The target was a UspA domain protein from Desulfurococcaceae: MAYKEAPTYEISFMFRRILVPIDGSENSLKALDLAADLAKHYGSHVTVIFAKPKGYNADFKPLEKARKRIENKGIDAEFKELEFDPAENSTAGKILEEIVNGNYDLVVMGARGRTLSSEITIGSKALSIASNSPVTVIIVR

The starting design was a 66-residue minibinder: MSKEKREAIEDALDLSRDEYALFGDKDQAKVQAVEIGPGNFALVFLRLPGVLLSEEIRKLEEMLAQ

This is the structural model for those sequences.
């Protein structure tokens, strides 16, 4: 990544603590790849989260997929499952709680979730998080 | 421009228009399409004091009109 792409926004100054929400989809794992590349370059700490609604059947194990995706990259990463009650919250809402309550300075996420089809470019979750996040959000298409 | 860049700018415009529908120019923000690898673009959503989202939308529309 060339430093000239964002020299006036101090984006390199904001790369210390990176949050990566994932859901096991390839798009979310591509976002994780970018975050891992940034962390390798800048020495960032990466927190990978899966917001799990109560009653979720964990047949696909999104965090296990994420761990395998980056295990050989030599970065400082942790993996967290964040359970919430879908009657009281949403995936985007739970992720926003983590953004607000944590000490993150960057969010890197996918544009689409596991259930979105190819005709949707930016999903409602990505829009909601970007619109309400107090920190910079990078959306990987 | 390349197909990949055009598609990324279209996505930035869509996101900007969705944000504008919610908050108008009160949300001092912009959305940039940034090349993160050959032909690979991400969107960066920034909150910057003094930025008018309506002006940023016009800039994105002008880029697509060329």

The site combined the target's last strand, Val137 to Val140, with the helix bearing Leu127, Ala130 and Ser131. The binder's second strand paired with that strand through backbone hydrogen bonds, while its first helix lay against the target helix and reached the target's terminal Arg141. All structures and binding effects here were computed, not measured. Each step mutated the best design so far, called the reference.

## Step 1: I36M

Ile36, on the binder's first strand, rested against target Leu34. Swapped into the reference, I36M impaired predicted binding and was dropped. The variant could not be placed on the target with confidence. A flexible methionine may support this strand less well than a β-branched residue.

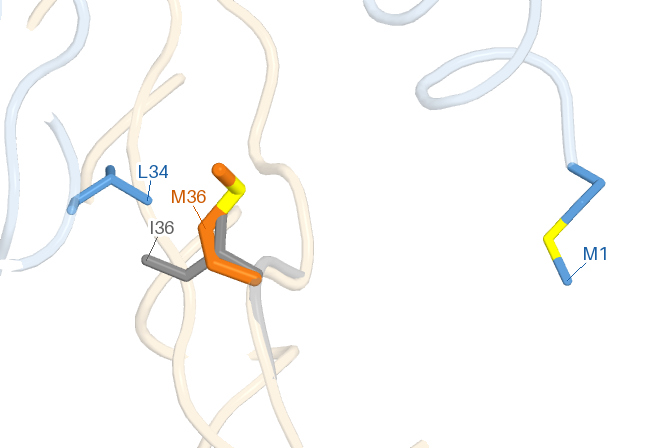
I36M near target Met1 and Leu34, with the old side chain gray, the new one orange and target residues blue. Throughout, dashed lines are the polar contacts of just the one model drawn; the discussion ignores those that don't recur across predictions.

## Step 2: F23H

Phe23, on the binder's first helix, only grazed target Ser131. There was reason to expect that F23H made binding stronger, and it entered the reference. Histidine's contact was just as faint, so the contacts did not explain the gain, although a smaller, polar ring might better suit a serine neighbor.

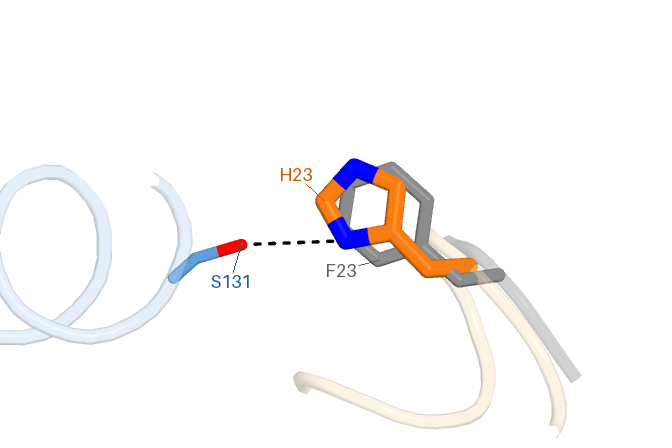
F23H beside target Ser131.

## Step 3: D27Y

Asp27, in a binder loop, brushed target Ser131. The D27Y mutation was predicted to hurt binding and was set aside. The tyrosine found no lasting partner, and target Ile122 traded its contact with binder Leu43 for one with binder Leu15. An aromatic ring with nothing to lie against probably offered little in return for the aspartate.

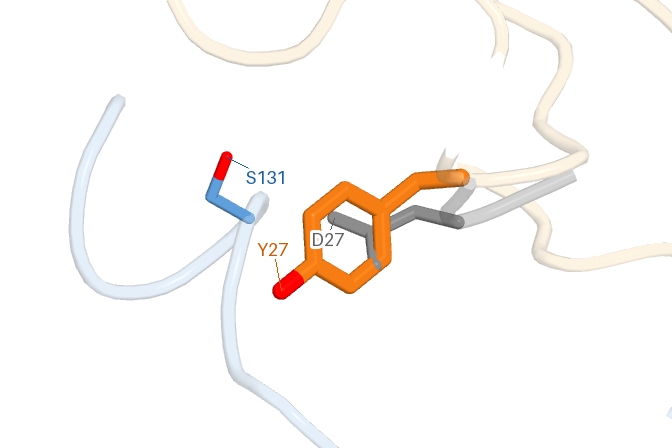
D27Y with target Ser131.

## Step 4: E19I

Glu19, on the binder's first helix, touched target Ser131 and hydrogen-bonded to it. E19I was computed to be a large improvement and was carried forward. Isoleucine kept the contact without the hydrogen bond, and binder His23 now settled against the same serine, though binder Arg47 lost its bond to the backbone of target Ala130. Burying a carboxylate here may have cost more than its hydrogen bond repaid, a penalty a nonpolar side chain avoids.

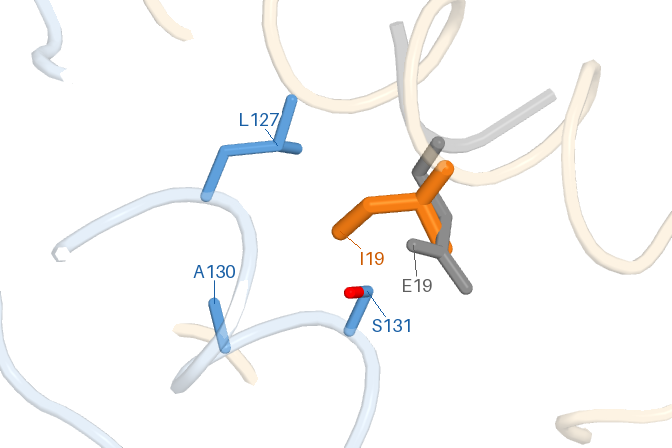
E19I among target Leu127, Ala130 and Ser131.

## Step 5: N40E

Asn40, on the binder's second strand, had no persistent contact with the target. For N40E the prediction was essentially no effect, and the reference stood. Glutamate found no partner either, presumably lying too far away for its charge to matter.

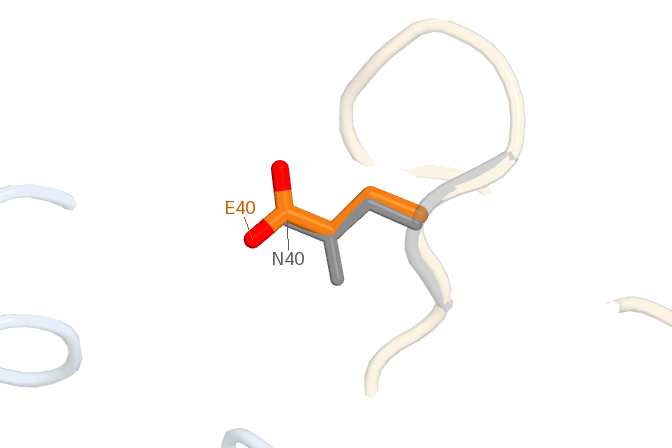
N40E, with no target residue near enough to be drawn.

## Step 6: A42M

Ala42, on the same binder strand, lightly touched target Ile138, Ile139 and Val140. Introduced into the reference, A42M severely impaired modelled binding, so alanine stayed. No reliable bound arrangement emerged. There was probably too little room for a long side chain where the two strands met.

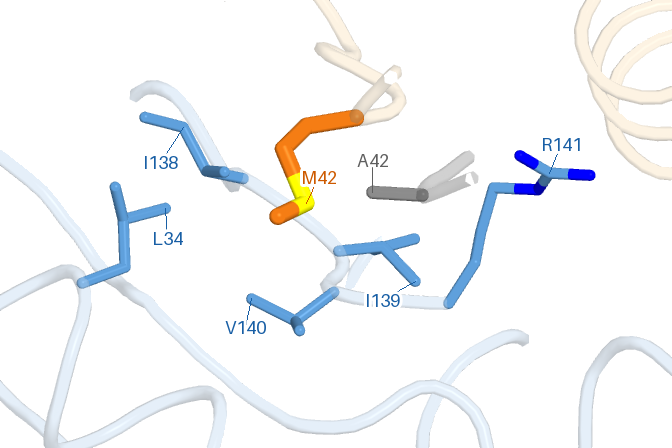
A42M with target Leu34, Ile138, Ile139, Val140 and Arg141.

## Step 7: L43W

Next along the binder strand, Leu43 paired its backbone with target Ile139 and leaned on target Arg141. L43W was expected to make binding much weaker and was not kept. Tryptophan preserved both interactions and added packing against target Thr121 and Ile139, while binder Leu15 gained target Ile122 and binder Phe45 gained target Ile139. However, binder Leu15 and Asp18 both left target Leu127, and binder His23 no longer pressed on target Ser131. The bulky indole seemed to win local contacts by prying the two helices apart.

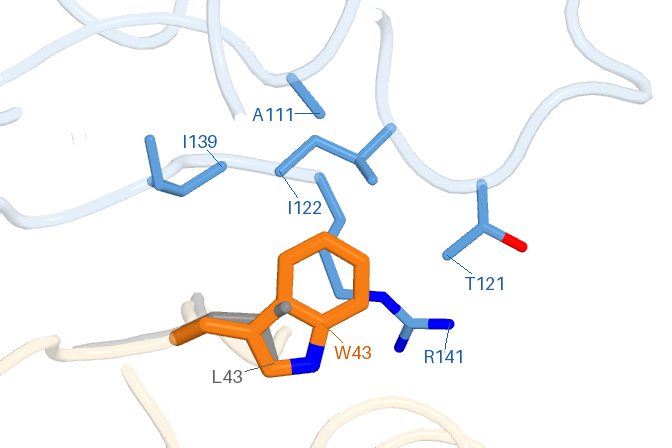
L43W among target Ala111, Thr121, Ile122, Ile139 and Arg141.

## Step 8: R47E

Arg47, on the binder's second strand, hydrogen-bonded to the target backbone at Ser131 and Ser133 and lay against target Pro134. The R47E mutation hurt predicted binding badly and was discarded. Glutamate held no stable contact, and the binder sat differently on the target. Arginine can donate hydrogen bonds to backbone carbonyls at a helix end, whereas a carboxylate cannot, so the mutation probably removed an anchor.

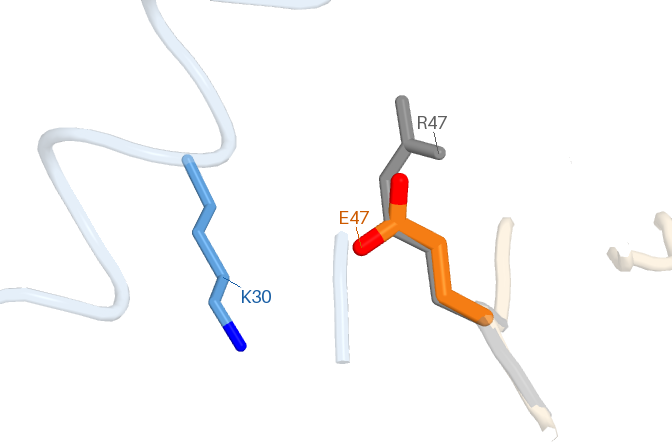
R47E with target Lys30, the old binder superimposed on the new pose.

## Step 9: D27Y

Binder Asp27 still skimmed target Ser131 from its loop, and D27Y was tried again, now alongside Ile19. The calculation indicated a large improvement, and the mutation joined the reference. Tyrosine lay against target Ala130 and Ser131 and hydrogen-bonded to the Ala130 backbone. Along the binder helix, Ala8 met target Arg141, Asp11 bonded to target Thr121 and Leu15 reached target Ile122. Binder Phe45 gave up target Ala130, and binder Arg47 left target Pro134.

Only E19I distinguished this background from that of step 3, so the tyrosine's predicted value depended on it. Isoleucine may have made a better seat for the ring, or freed the backbone of target Ala130 from its earlier bond to binder Arg47.

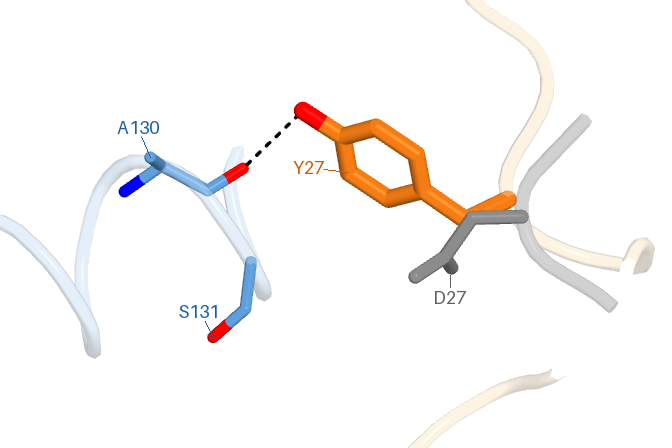
D27Y beside target Ala130 and Ser131.

## Step 10: D11E

Asp11, on the binder's first helix, made a salt bridge with target Arg141 and a hydrogen bond to target Thr121. D11E had no clear effect on computed binding and was not adopted. Glutamate kept the bridge and touched target Ile120 and Arg141, but lost the bond to Thr121. Binder Phe41 also lost its backbone bond to target Arg141, and binder Ala42 its contact with target Val140. With the charge preserved, gains and losses apparently balanced.

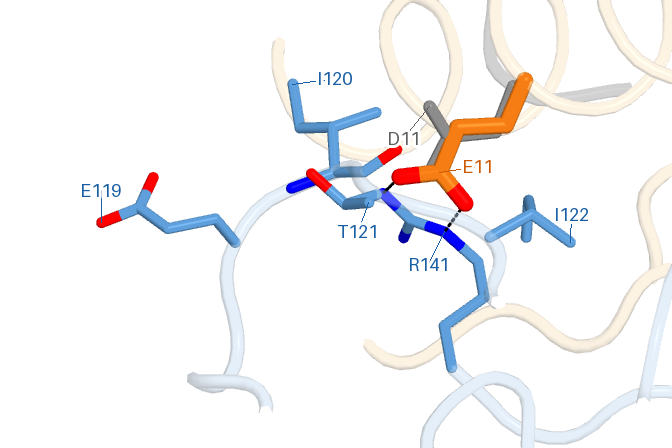
D11E with target Glu119, Ile120, Thr121, Ile122 and Arg141.

## Step 11: H23T

By now His23 on the binder helix sat against target Ser131 and hydrogen-bonded to its backbone. Placed in the reference, H23T sharply impaired predicted binding, and histidine remained. The variant had no trustworthy docked position. Threonine may have been too short to reach the target backbone, and its β-branching is also poorly suited to a helix.

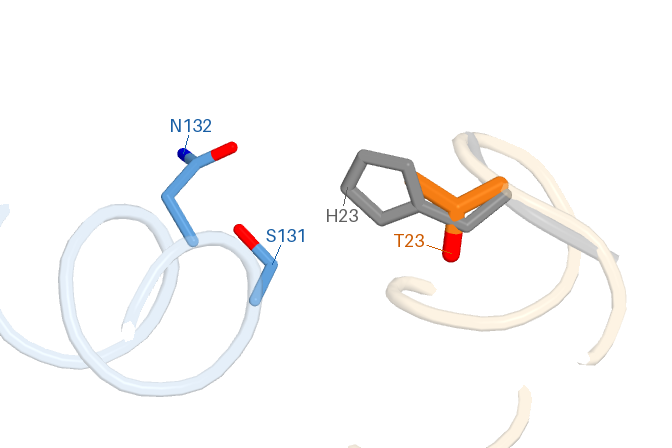
H23T near target Ser131 and Asn132, the variant superimposed on the earlier design's pose.

## Step 12: I36V

Ile36, on the binder's first strand, still contacted target Leu34. There was reason to expect that I36V made binding neither stronger nor weaker, and isoleucine was retained. Valine kept the contact, although the backbone bond between binder Phe41 and target Arg141 disappeared. Taken with the methionine result, this suggested that a compact, branched shape mattered more than the extra carbon.

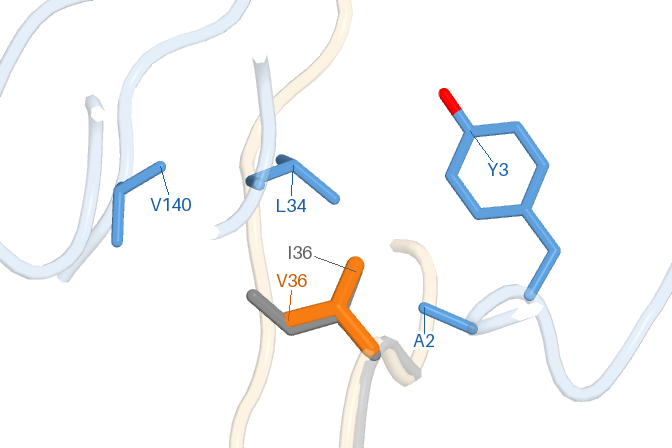
I36V with target Ala2, Tyr3, Leu34 and Val140.

## Step 13: H23R

Binder His23, packed against target Ser131 and bonded to its backbone, was next replaced by arginine. H23R was roughly neutral for predicted binding, leaving the reference unchanged. Arginine kept the hydrogen bond without the packing, while binder Phe41 lost its bond to target Arg141 and binder Phe45 its contact with target Ile139. A donor with enough reach may be what histidine and arginine offered over phenylalanine and threonine.

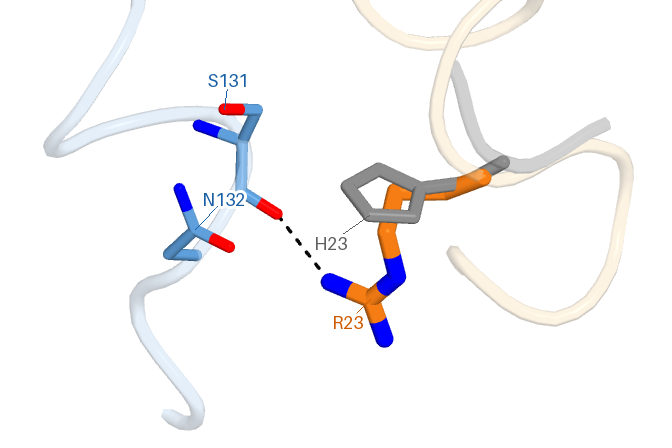
H23R beside target Ser131 and Asn132.

## Step 14: L46V

Leu46, on the binder's second strand, nestled against target Phe13 and Thr136. L46V came out of the prediction as a probable wash, and leucine stayed. Valine only just reached Thr136. Binder Arg47 regained target Pro134, while binder Phe41 lost its bond to target Arg141 and binder Ala42 its contact with target Val140. Leucine's extra reach seemed to contribute little overall.

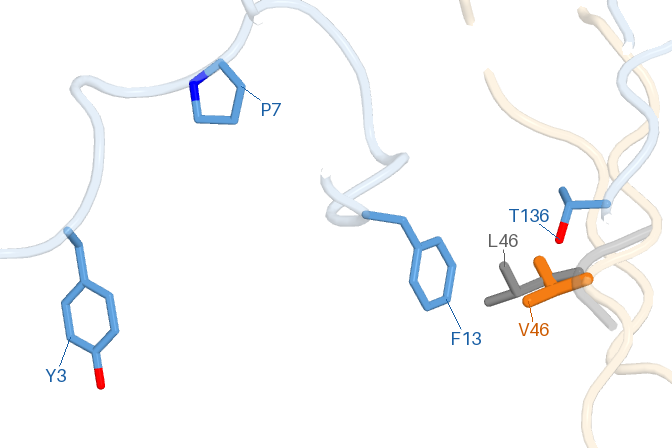
L46V with target Tyr3, Pro7, Phe13 and Thr136.

## Step 15: Q32E

Gln32, on the binder's first strand, had touched target Tyr9 at the start but had no consistent partner in the reference. For Q32E the computed verdict was no appreciable effect, and it was not taken forward. Glutamate also stayed clear of the target, which probably made its charge easy to tolerate.

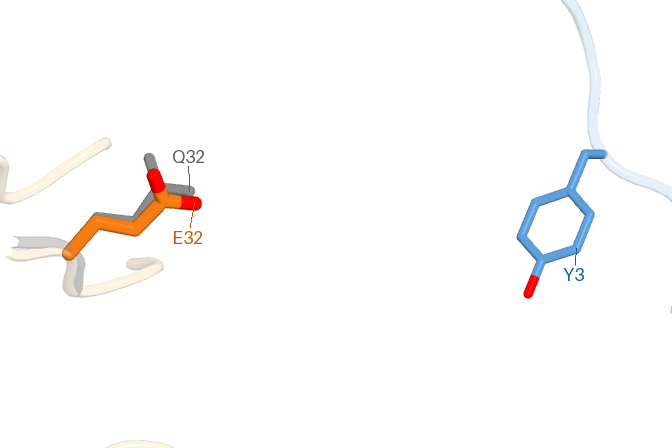
Q32E near target Tyr3.

## Step 16: Q32V

Binder Gln32, still without a regular target contact, was then changed to valine. Swapped into the reference, Q32V greatly impaired predicted binding and was rejected. Valine made no lasting contact either, but binder Ala8, Leu15 and Tyr27 lost their packing against target Arg141, Ile122 and Ala130, respectively. The effect looked indirect: a short, branched residue may have shifted the binder's helix against its own sheet, as the similarly shaped glutamine and glutamate did not.

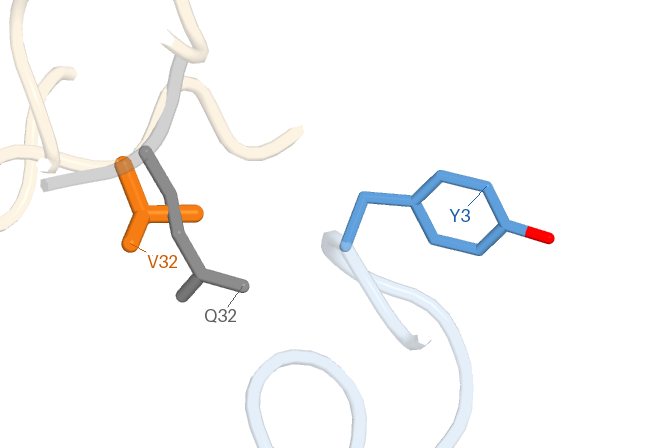
Q32V near target Tyr3.

## The resulting design

The best design was the reference from step 9, carrying E19I, F23H and D27Y: MSKEKREAIEDALDLSRDIYALHGDKYQAKVQAVEIGPGNFALVFLRLPGVLLSEEIRKLEEMLAQ

It ranked far above the start in predicted binding, and its interface was modelled with confidence.

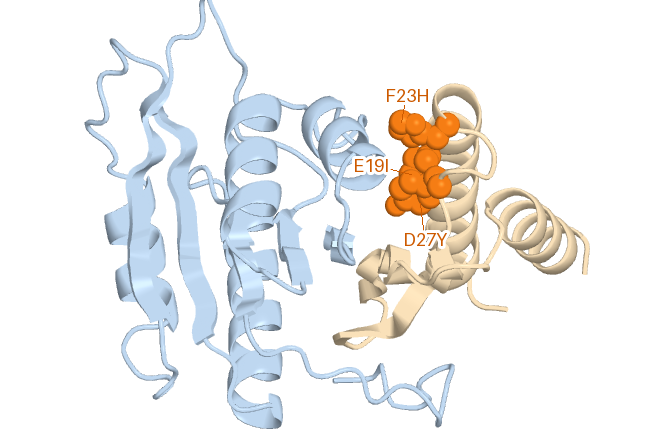
The final complex, with the target pale blue, the binder pale orange and side chains that differ from the start as orange spheres.

The predictions favored a binder whose strand paired with the target's, with binder Phe41, Leu43 and Phe45 bonded to the backbone of target Arg141, Ile139 and Val137, though the Phe41 bond appeared dispensable. Around that pairing they preferred a small residue at binder position 42, leucine over tryptophan at 43, arginine's hydrogen-bond donors at 47, and isoleucine or valine at 36. Either leucine or valine served at 46.

Around target Ala130 and Ser131, they favored a nonpolar residue at binder position 19, histidine or arginine at 23 and, once Ile19 was present, tyrosine at 27. Binder Leu15 and Asp18 covered target Leu127, and either acidic residue at position 11 could bridge to target Arg141. The predictions argued against extra bulk at binder positions 42 and 43, charge reversal at 47, threonine at 23, methionine at 36, and valine at 32, where a residue could matter without steadily touching the target.